Biochemist: The target is an acyl-CoA thioesterase from Chloroflexota: MAKKDFRFHFRLRVRWPECDAQGIAFNGVYLTWAEVAYSEYCRHLGFRLYKAAELNAFDTVTVKITIEYKAPAFVDEMMEIFVRNVQMGNSSLTLEFELYRQDQEELIASIQGIYATYDNQLRKTYPVPNEVRKLFTHFERTGEVLVFPELAGIEWDKIAS

The starting nanobody, numbered sequentially along its chain, is: EVQLQESGGGLVQAGGSLRLSCAASGSISSMLRMGWYRQAPGKQREVVAVINAFGGTIYVDSVKGRFTISRDNAKNTVYLQMNSLKPEDTAVYYCNVPFKSRAGEGEWGKGTLVTVSS

Structural biologist: Every structure and change in binding described here is predicted, not measured.

Biochemist: Does P98K+R102N+A103P tend to improve or spoil binding to the target?

Structural biologist: It is predicted to improve it, and this mutant becomes the running best. All three changes lie in the binder's CDR3 loop. P98 only grazes target N56, whereas the longer lysine, a hydrogen-bond donor, bonds to it. Positions 102 and 103 make no lasting contact before or after. Elsewhere, binder N73 gains a hydrogen bond to target E150, and binder F54 leaves target A57. The new bonds may help, but no single change can be given the credit.

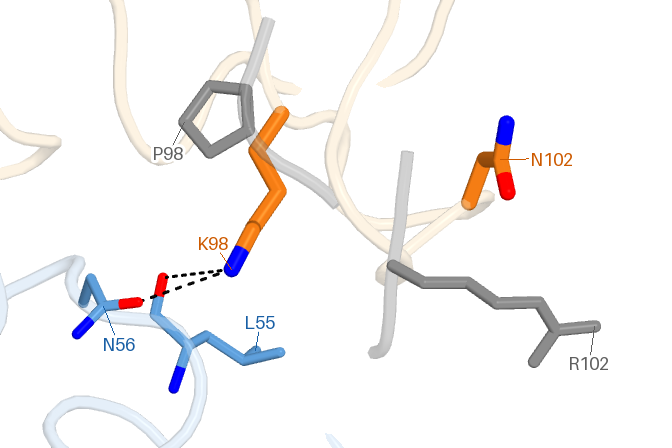
P98K and R102N near target L55 and N56, with the old binder laid onto the new pose, old side chains gray, new ones orange and target residues blue. Each close-up shows one of several predicted models, with close polar atoms joined by dashes; the discussion ignores those that don't recur across predictions.

Biochemist: With R33K+V50T+A53G, is binding increased, decreased or unchanged?

Structural biologist: Greatly decreased, in the prediction. In the running best, R33 in CDR1 forms a salt bridge with target D119, hydrogen-bonds to Q121 and rests against N56. In CDR2, V50 covers target L122 and A53 meets target A57. The mutant cannot be placed reliably, so its contacts are unknown. Lysine lacks arginine's broad bonding group, threonine adds polarity beside a leucine, and glycine gives up a methyl group; any of these could contribute.

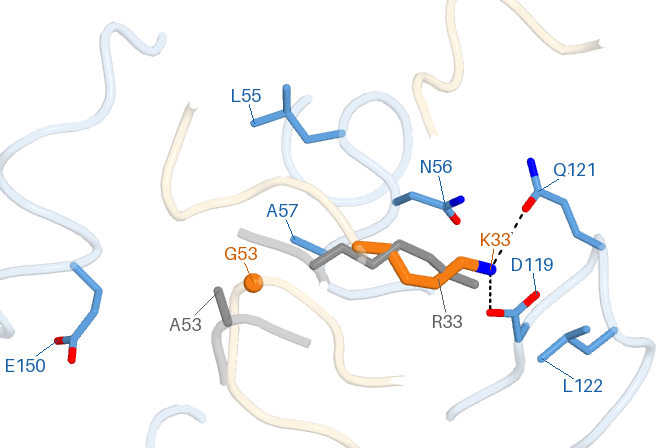
R33K and A53G, with target residues including N56, A57, D119 and Q121.

Biochemist: Is L32G+R33D+Y59K a poorer binder than the running best?

Structural biologist: Yes, it is expected to be far poorer, and no trustworthy pose emerges. Judging from the old contacts, glycine removes the CDR1 leucine that lies against target L55, while aspartate puts a negative charge where R33 pairs with target D119. Binder Y59, in CDR2, only brushes target K124, though a lysine there might repel it.

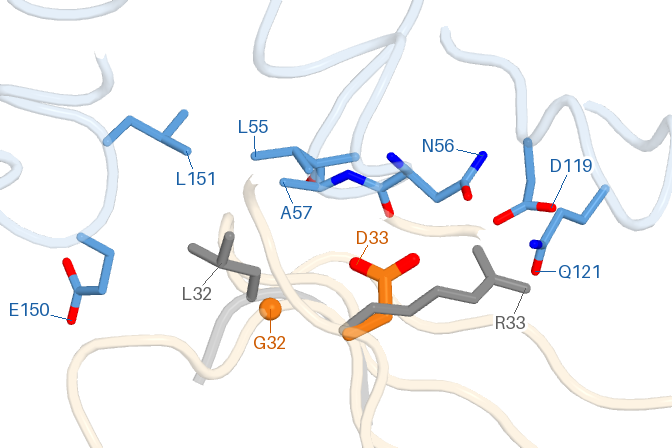
R33D and L32G laid onto the earlier design's pose, near target L55, N56, D119 and Q121.

Biochemist: Does G56V hurt or help?

Structural biologist: It hurts predicted binding badly. This CDR2 glycine hardly reaches target Y126 and P129, and valine packs against both, but the binder shifts. Binder N52 loses its hydrogen bond to target Y126 and its packing on A57. Binder F54 trades target F47 for P129 and E131, and framework Y37 gains a hydrogen bond to target Q121. My inference is that, with these neighbours, the added bulk disrupts more than it supplies.

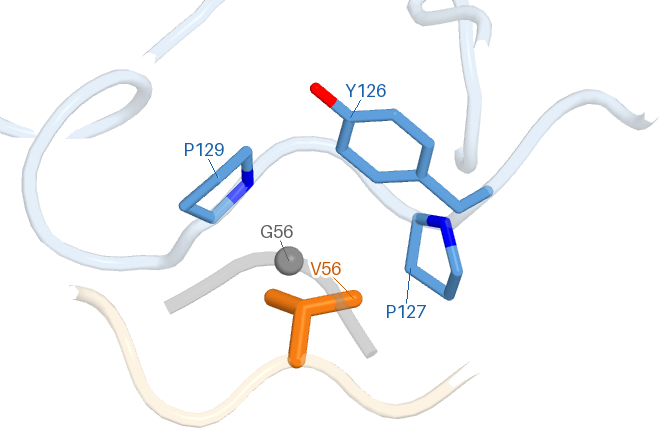
G56V beside target Y126, P127 and P129.

Biochemist: Does N52K+G56V+I58V improve binding or spoil it?

Structural biologist: It improves modelled binding and becomes the running best. Binder N52 hydrogen-bonds to target Y126 and the A57 backbone. In a shifted pose, K52 bonds to the target's N56 backbone, lies along A57 and Y126, and forms salt bridges with D59 and D119. Binder V56 again covers target Y126 and P129, while the smaller V58 lets go of target D119 but keeps L122, K124 and Y126. Binder R33 gives up its salt bridge and bonds to target N56, and binder L32 moves from target L55 to A57.

The effect of G56V therefore has to be read in context. Lysine's long, positively tipped chain may suit the shifted pose, though its contribution is not separated from that of I58V.

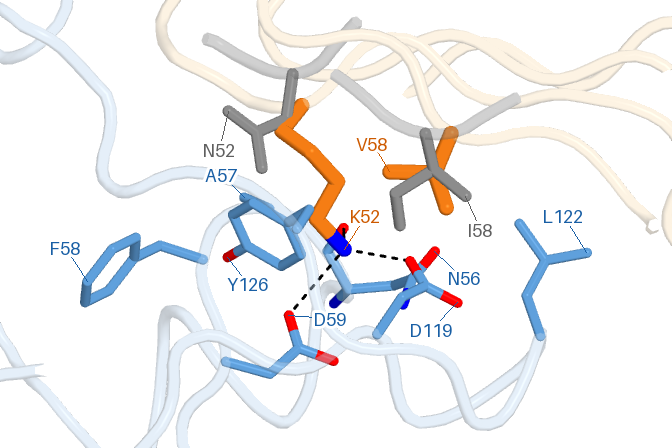
N52K and I58V among target N56, A57, D59, D119, L122 and Y126.

Biochemist: How would you classify the effect of V56E on binding?

Structural biologist: As a large predicted decrease. Glutamate still lies against target Y126 and P129, but brings its negative charge close to target E131. The pose moves, and binder L32 leaves target A57 and I154 for L55 and N56. Binder R33 regains its salt bridge with target D119, without rescuing the mutant. Charge repulsion is a plausible cause.

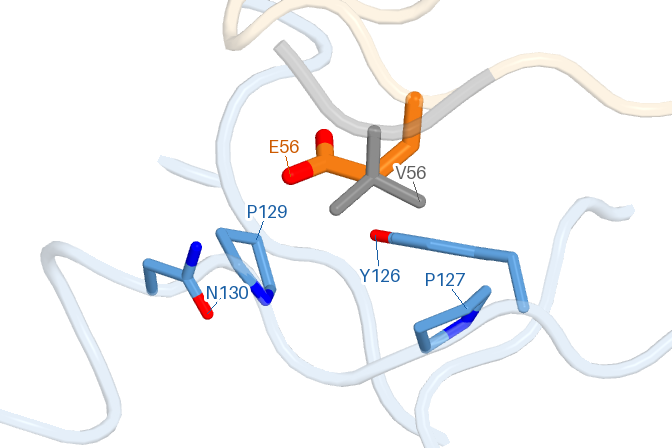
V56E beside target Y126, P127, P129 and N130.

Biochemist: Does A53L make a poorer binder than the running best?

Structural biologist: No, it is predicted to bind better, and it is carried forward. This CDR2 position keeps its backbone hydrogen bond and packing with target A57, and leucine extends to E150 and L151. It probably fills nonpolar space that alanine cannot reach. Binder L32 loses target A57, but binder K52 now packs against target D119, binder F54 reaches target F148, and binder K100 bonds to the backbone of target E150.

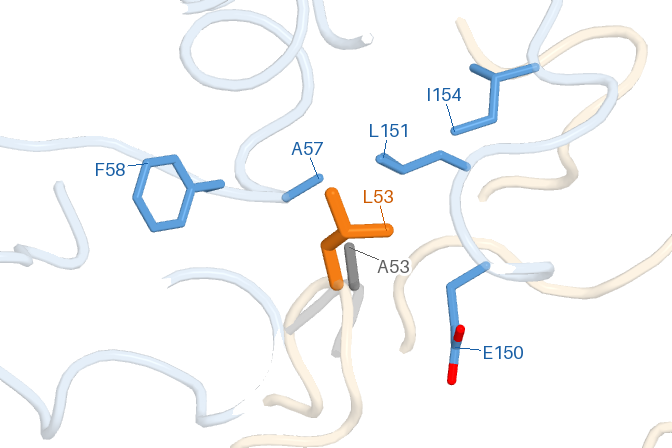
A53L among target A57, F58, E150, L151 and I154.

Biochemist: Say whether K52P+E105N+G106P hurts or helps.

Structural biologist: It hurts severely in the prediction, leaving no dependable pose. Proline cannot reproduce K52's salt bridge with target D119 or its hydrogen bond to the N56 backbone. Binder E105 and G106, in CDR3, have no stable target contact to lose, but replacing flexible glycine with proline could distort that loop.

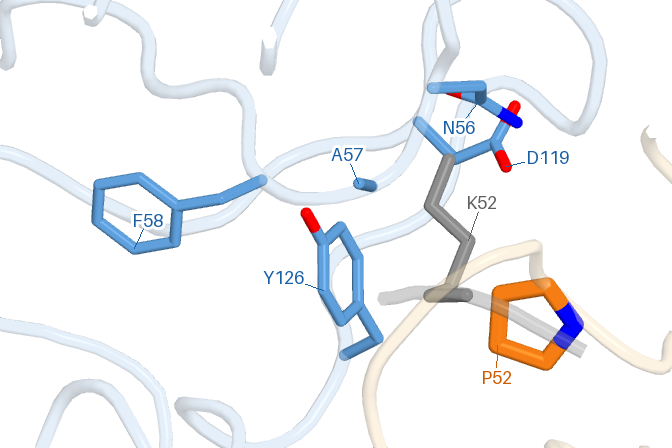
K52P near target N56, A57, F58, D119 and Y126.

Biochemist: Would L32K+L53D+S101P tend to improve or spoil binding?

Structural biologist: It is expected to spoil it badly. Binder L32 rests on target I154, and binder L53 on target A57, E150 and L151. S101, in CDR3, only skims target E155 and K158. The mutant has no convincing pose, so I can only infer that charges suit the leucines' sites poorly, especially aspartate beside target E150.

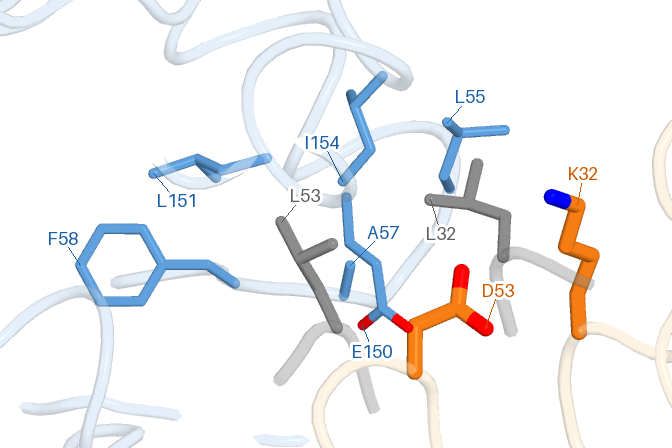
L53D and L32K, with target residues including A57, E150, L151 and I154.

Biochemist: Is binding increased, decreased or unchanged by R33N+V56I+K100G?

Structural biologist: Computed binding is sharply decreased. Binder N33 still bonds to target N56, but lacks arginine's contacts with Q121 and A57. Binder I56 covers target Y126 and P129 as valine does. In CDR3, K100 bonds to the backbone of target P149, E150 and A152 and lies along E150, G153 and I154; glycine retains only the backbone bond to target E155. Shortening the two long, basic side chains seems the likely cost, although neither change is tested alone.

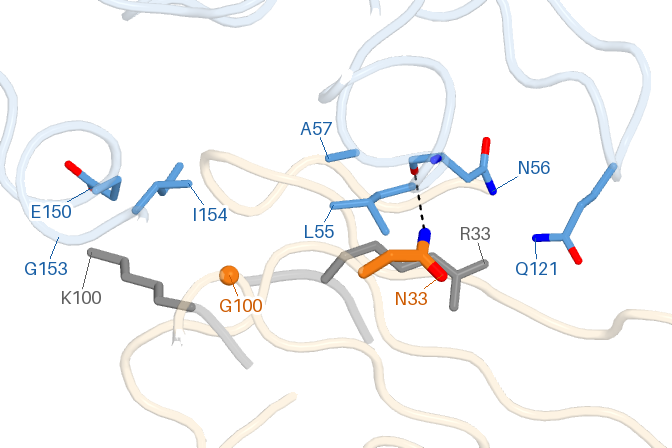
K100G and R33N near target N56, A57, Q121, E150, G153 and I154.

Biochemist: Is the P103V mutant a poorer binder?

Structural biologist: No, it is predicted to be about equivalent, and the running best stays. In that design, P103 in CDR3 touches target L55 and K158. Valine keeps only L55, and binder K52 loses its packing against target D119. Either small nonpolar residue appears adequate here.

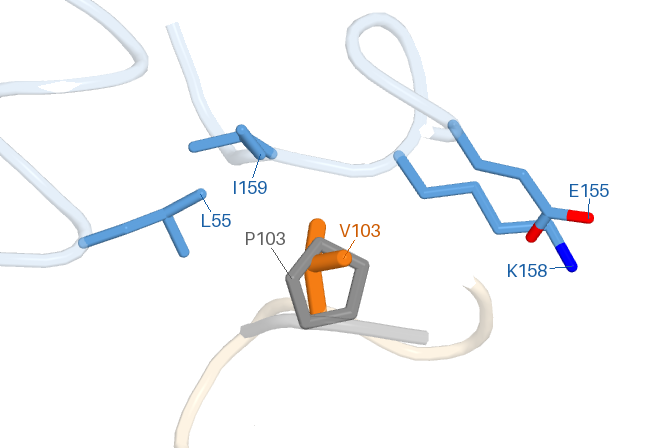
P103V near target L55, E155, K158 and I159.

Biochemist: Does F54Y hurt or help binding?

Structural biologist: It hurts modelled binding greatly. F54, in CDR2, sits in a largely hydrophobic pocket formed by target P129, E131, V132, F148, E150 and L151. Tyrosine keeps these contacts except L151. Binder K98 and K100 also lose hydrogen bonds to the backbone of target L55 and E150, respectively, and gains such as a salt bridge from binder K52 to target D59 do not compensate. Since only a hydroxyl is added, the pocket probably lacks the room or the polar partner for it.

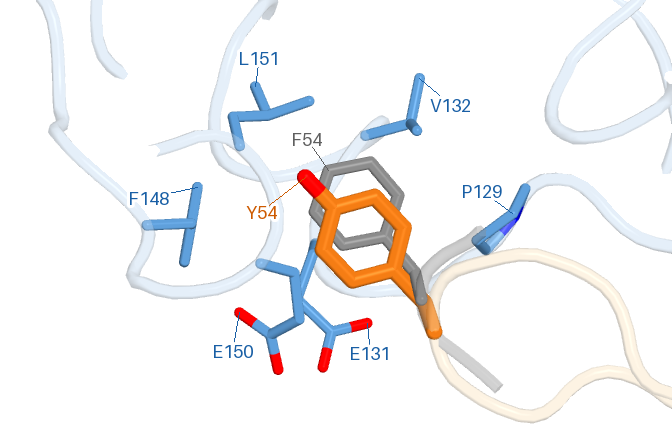
F54Y among target P129, E131, V132, F148, E150 and L151.

Biochemist: Tell me whether L53F+Y59I+P103A improves or spoils binding.

Structural biologist: It spoils predicted binding by a wide margin. The pose shifts, and binder F53 reaches target I154 instead of L151, with its backbone bond moving from A57 to N56. Binder L32 swaps target I154 for L55. Position 59 of the binder stays peripheral, while A103 loses proline's contacts with target L55 and K158. A rigid ring may be too bulky where leucine fits, but the other changes could share the blame.

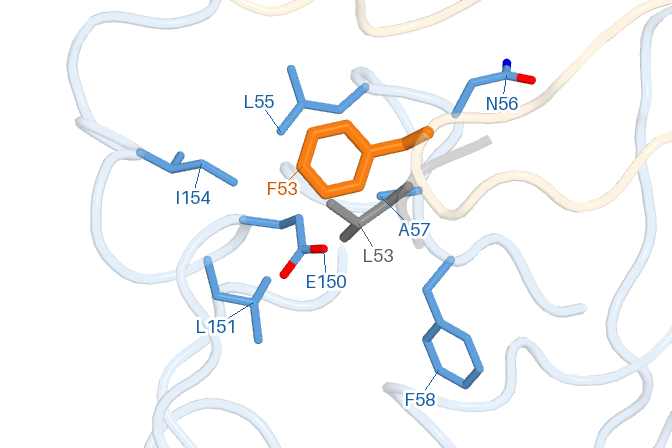
L53F, with target residues including N56, A57, E150, L151 and I154.

Biochemist: Classify binding with R33M+K52R+F54H as increased, decreased or unchanged.

Structural biologist: Strongly decreased, as computed, with no credible placement on the target. Methionine cannot make R33's side-chain hydrogen bonds near target N56 and Q121. Arginine keeps K52's charge but presents a broader tip to target D119, and histidine brings polarity to F54's pocket. Which matters most is unresolved.

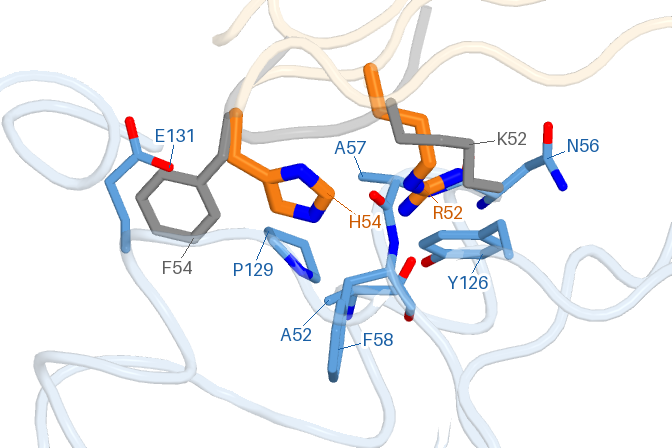
F54H and K52R laid onto the earlier design's pose, near target N56, A57, Y126, P129 and E131.

Biochemist: Is V50I+G104A+E105L a poorer binder than the running best?

Structural biologist: No, its expected binding is much the same, so it is not adopted. Binder I50 keeps valine's contact with target L122 and adds Q121. In CDR3, A104 remains at the fringe, and L105 reaches target A160 where glutamate has no steady partner. Binder K98 loses its bond to the backbone of target L55. The extra packing brings no clear gain.

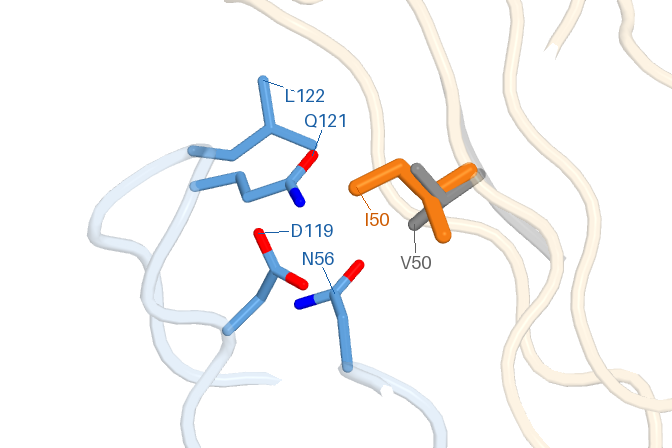
V50I beside target N56, D119, Q121 and L122.

Biochemist: Which design is best overall?

Structural biologist: The one carrying N52K+A53L+G56V+I58V+P98K+R102N+A103P. It has a confidently modelled interface and is predicted to bind far better than the start.

Its sequence is: EVQLQESGGGLVQAGGSLRLSCAASGSISSMLRMGWYRQAPGKQREVVAVIKLFGVTVYVDSVKGRFTISRDNAKNTVYLQMNSLKPEDTAVYYCNVKFKSNPGEGEWGKGTLVTVSS

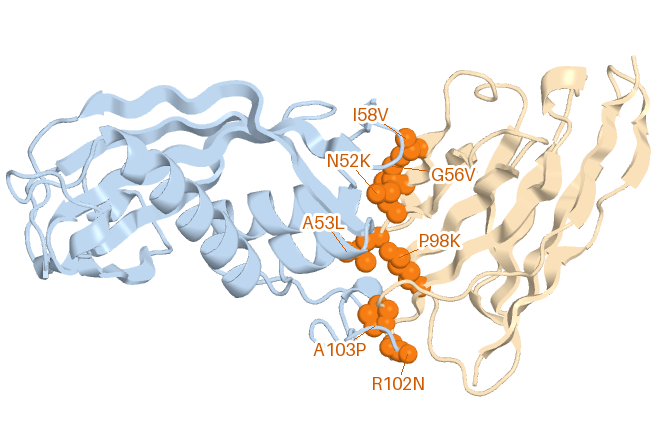
The whole final complex, with the target pale blue, the binder pale orange and side chains that differ from the start as orange spheres.

Biochemist: What does this target want from a binder?

Structural biologist: The predictions favor a nonpolar CDR2 surface supported by long, basic side chains. Single changes give the clearest evidence: phenylalanine at 54 for the pocket around target V132, F148 and L151, and leucine at 53 against target A57 and L151. Valine at 56 suits target Y126 and P129 when binder K52 and V58 accompany it. Binder V47, V50, V58 and V60 surround target L122.

The evidence for the basic residues comes from combined changes. It favors binder K52 paired with target D119, R33 bonding to target N56 and Q121, and K98 and K100 bonding to the target backbone at L55 and around E150. From the framework, Y37 bonds to target Q121 and D61 pairs with target K124.

The predictions tolerate valine at binder position 103 and the combination V50I+G104A+E105L. They disfavor tyrosine at 54, glutamate at 56, and valine at 56 without its companion changes. Less certainly, they argue against charges at 32 and 53, an aromatic ring at 53, and replacing R33, K52 or K100.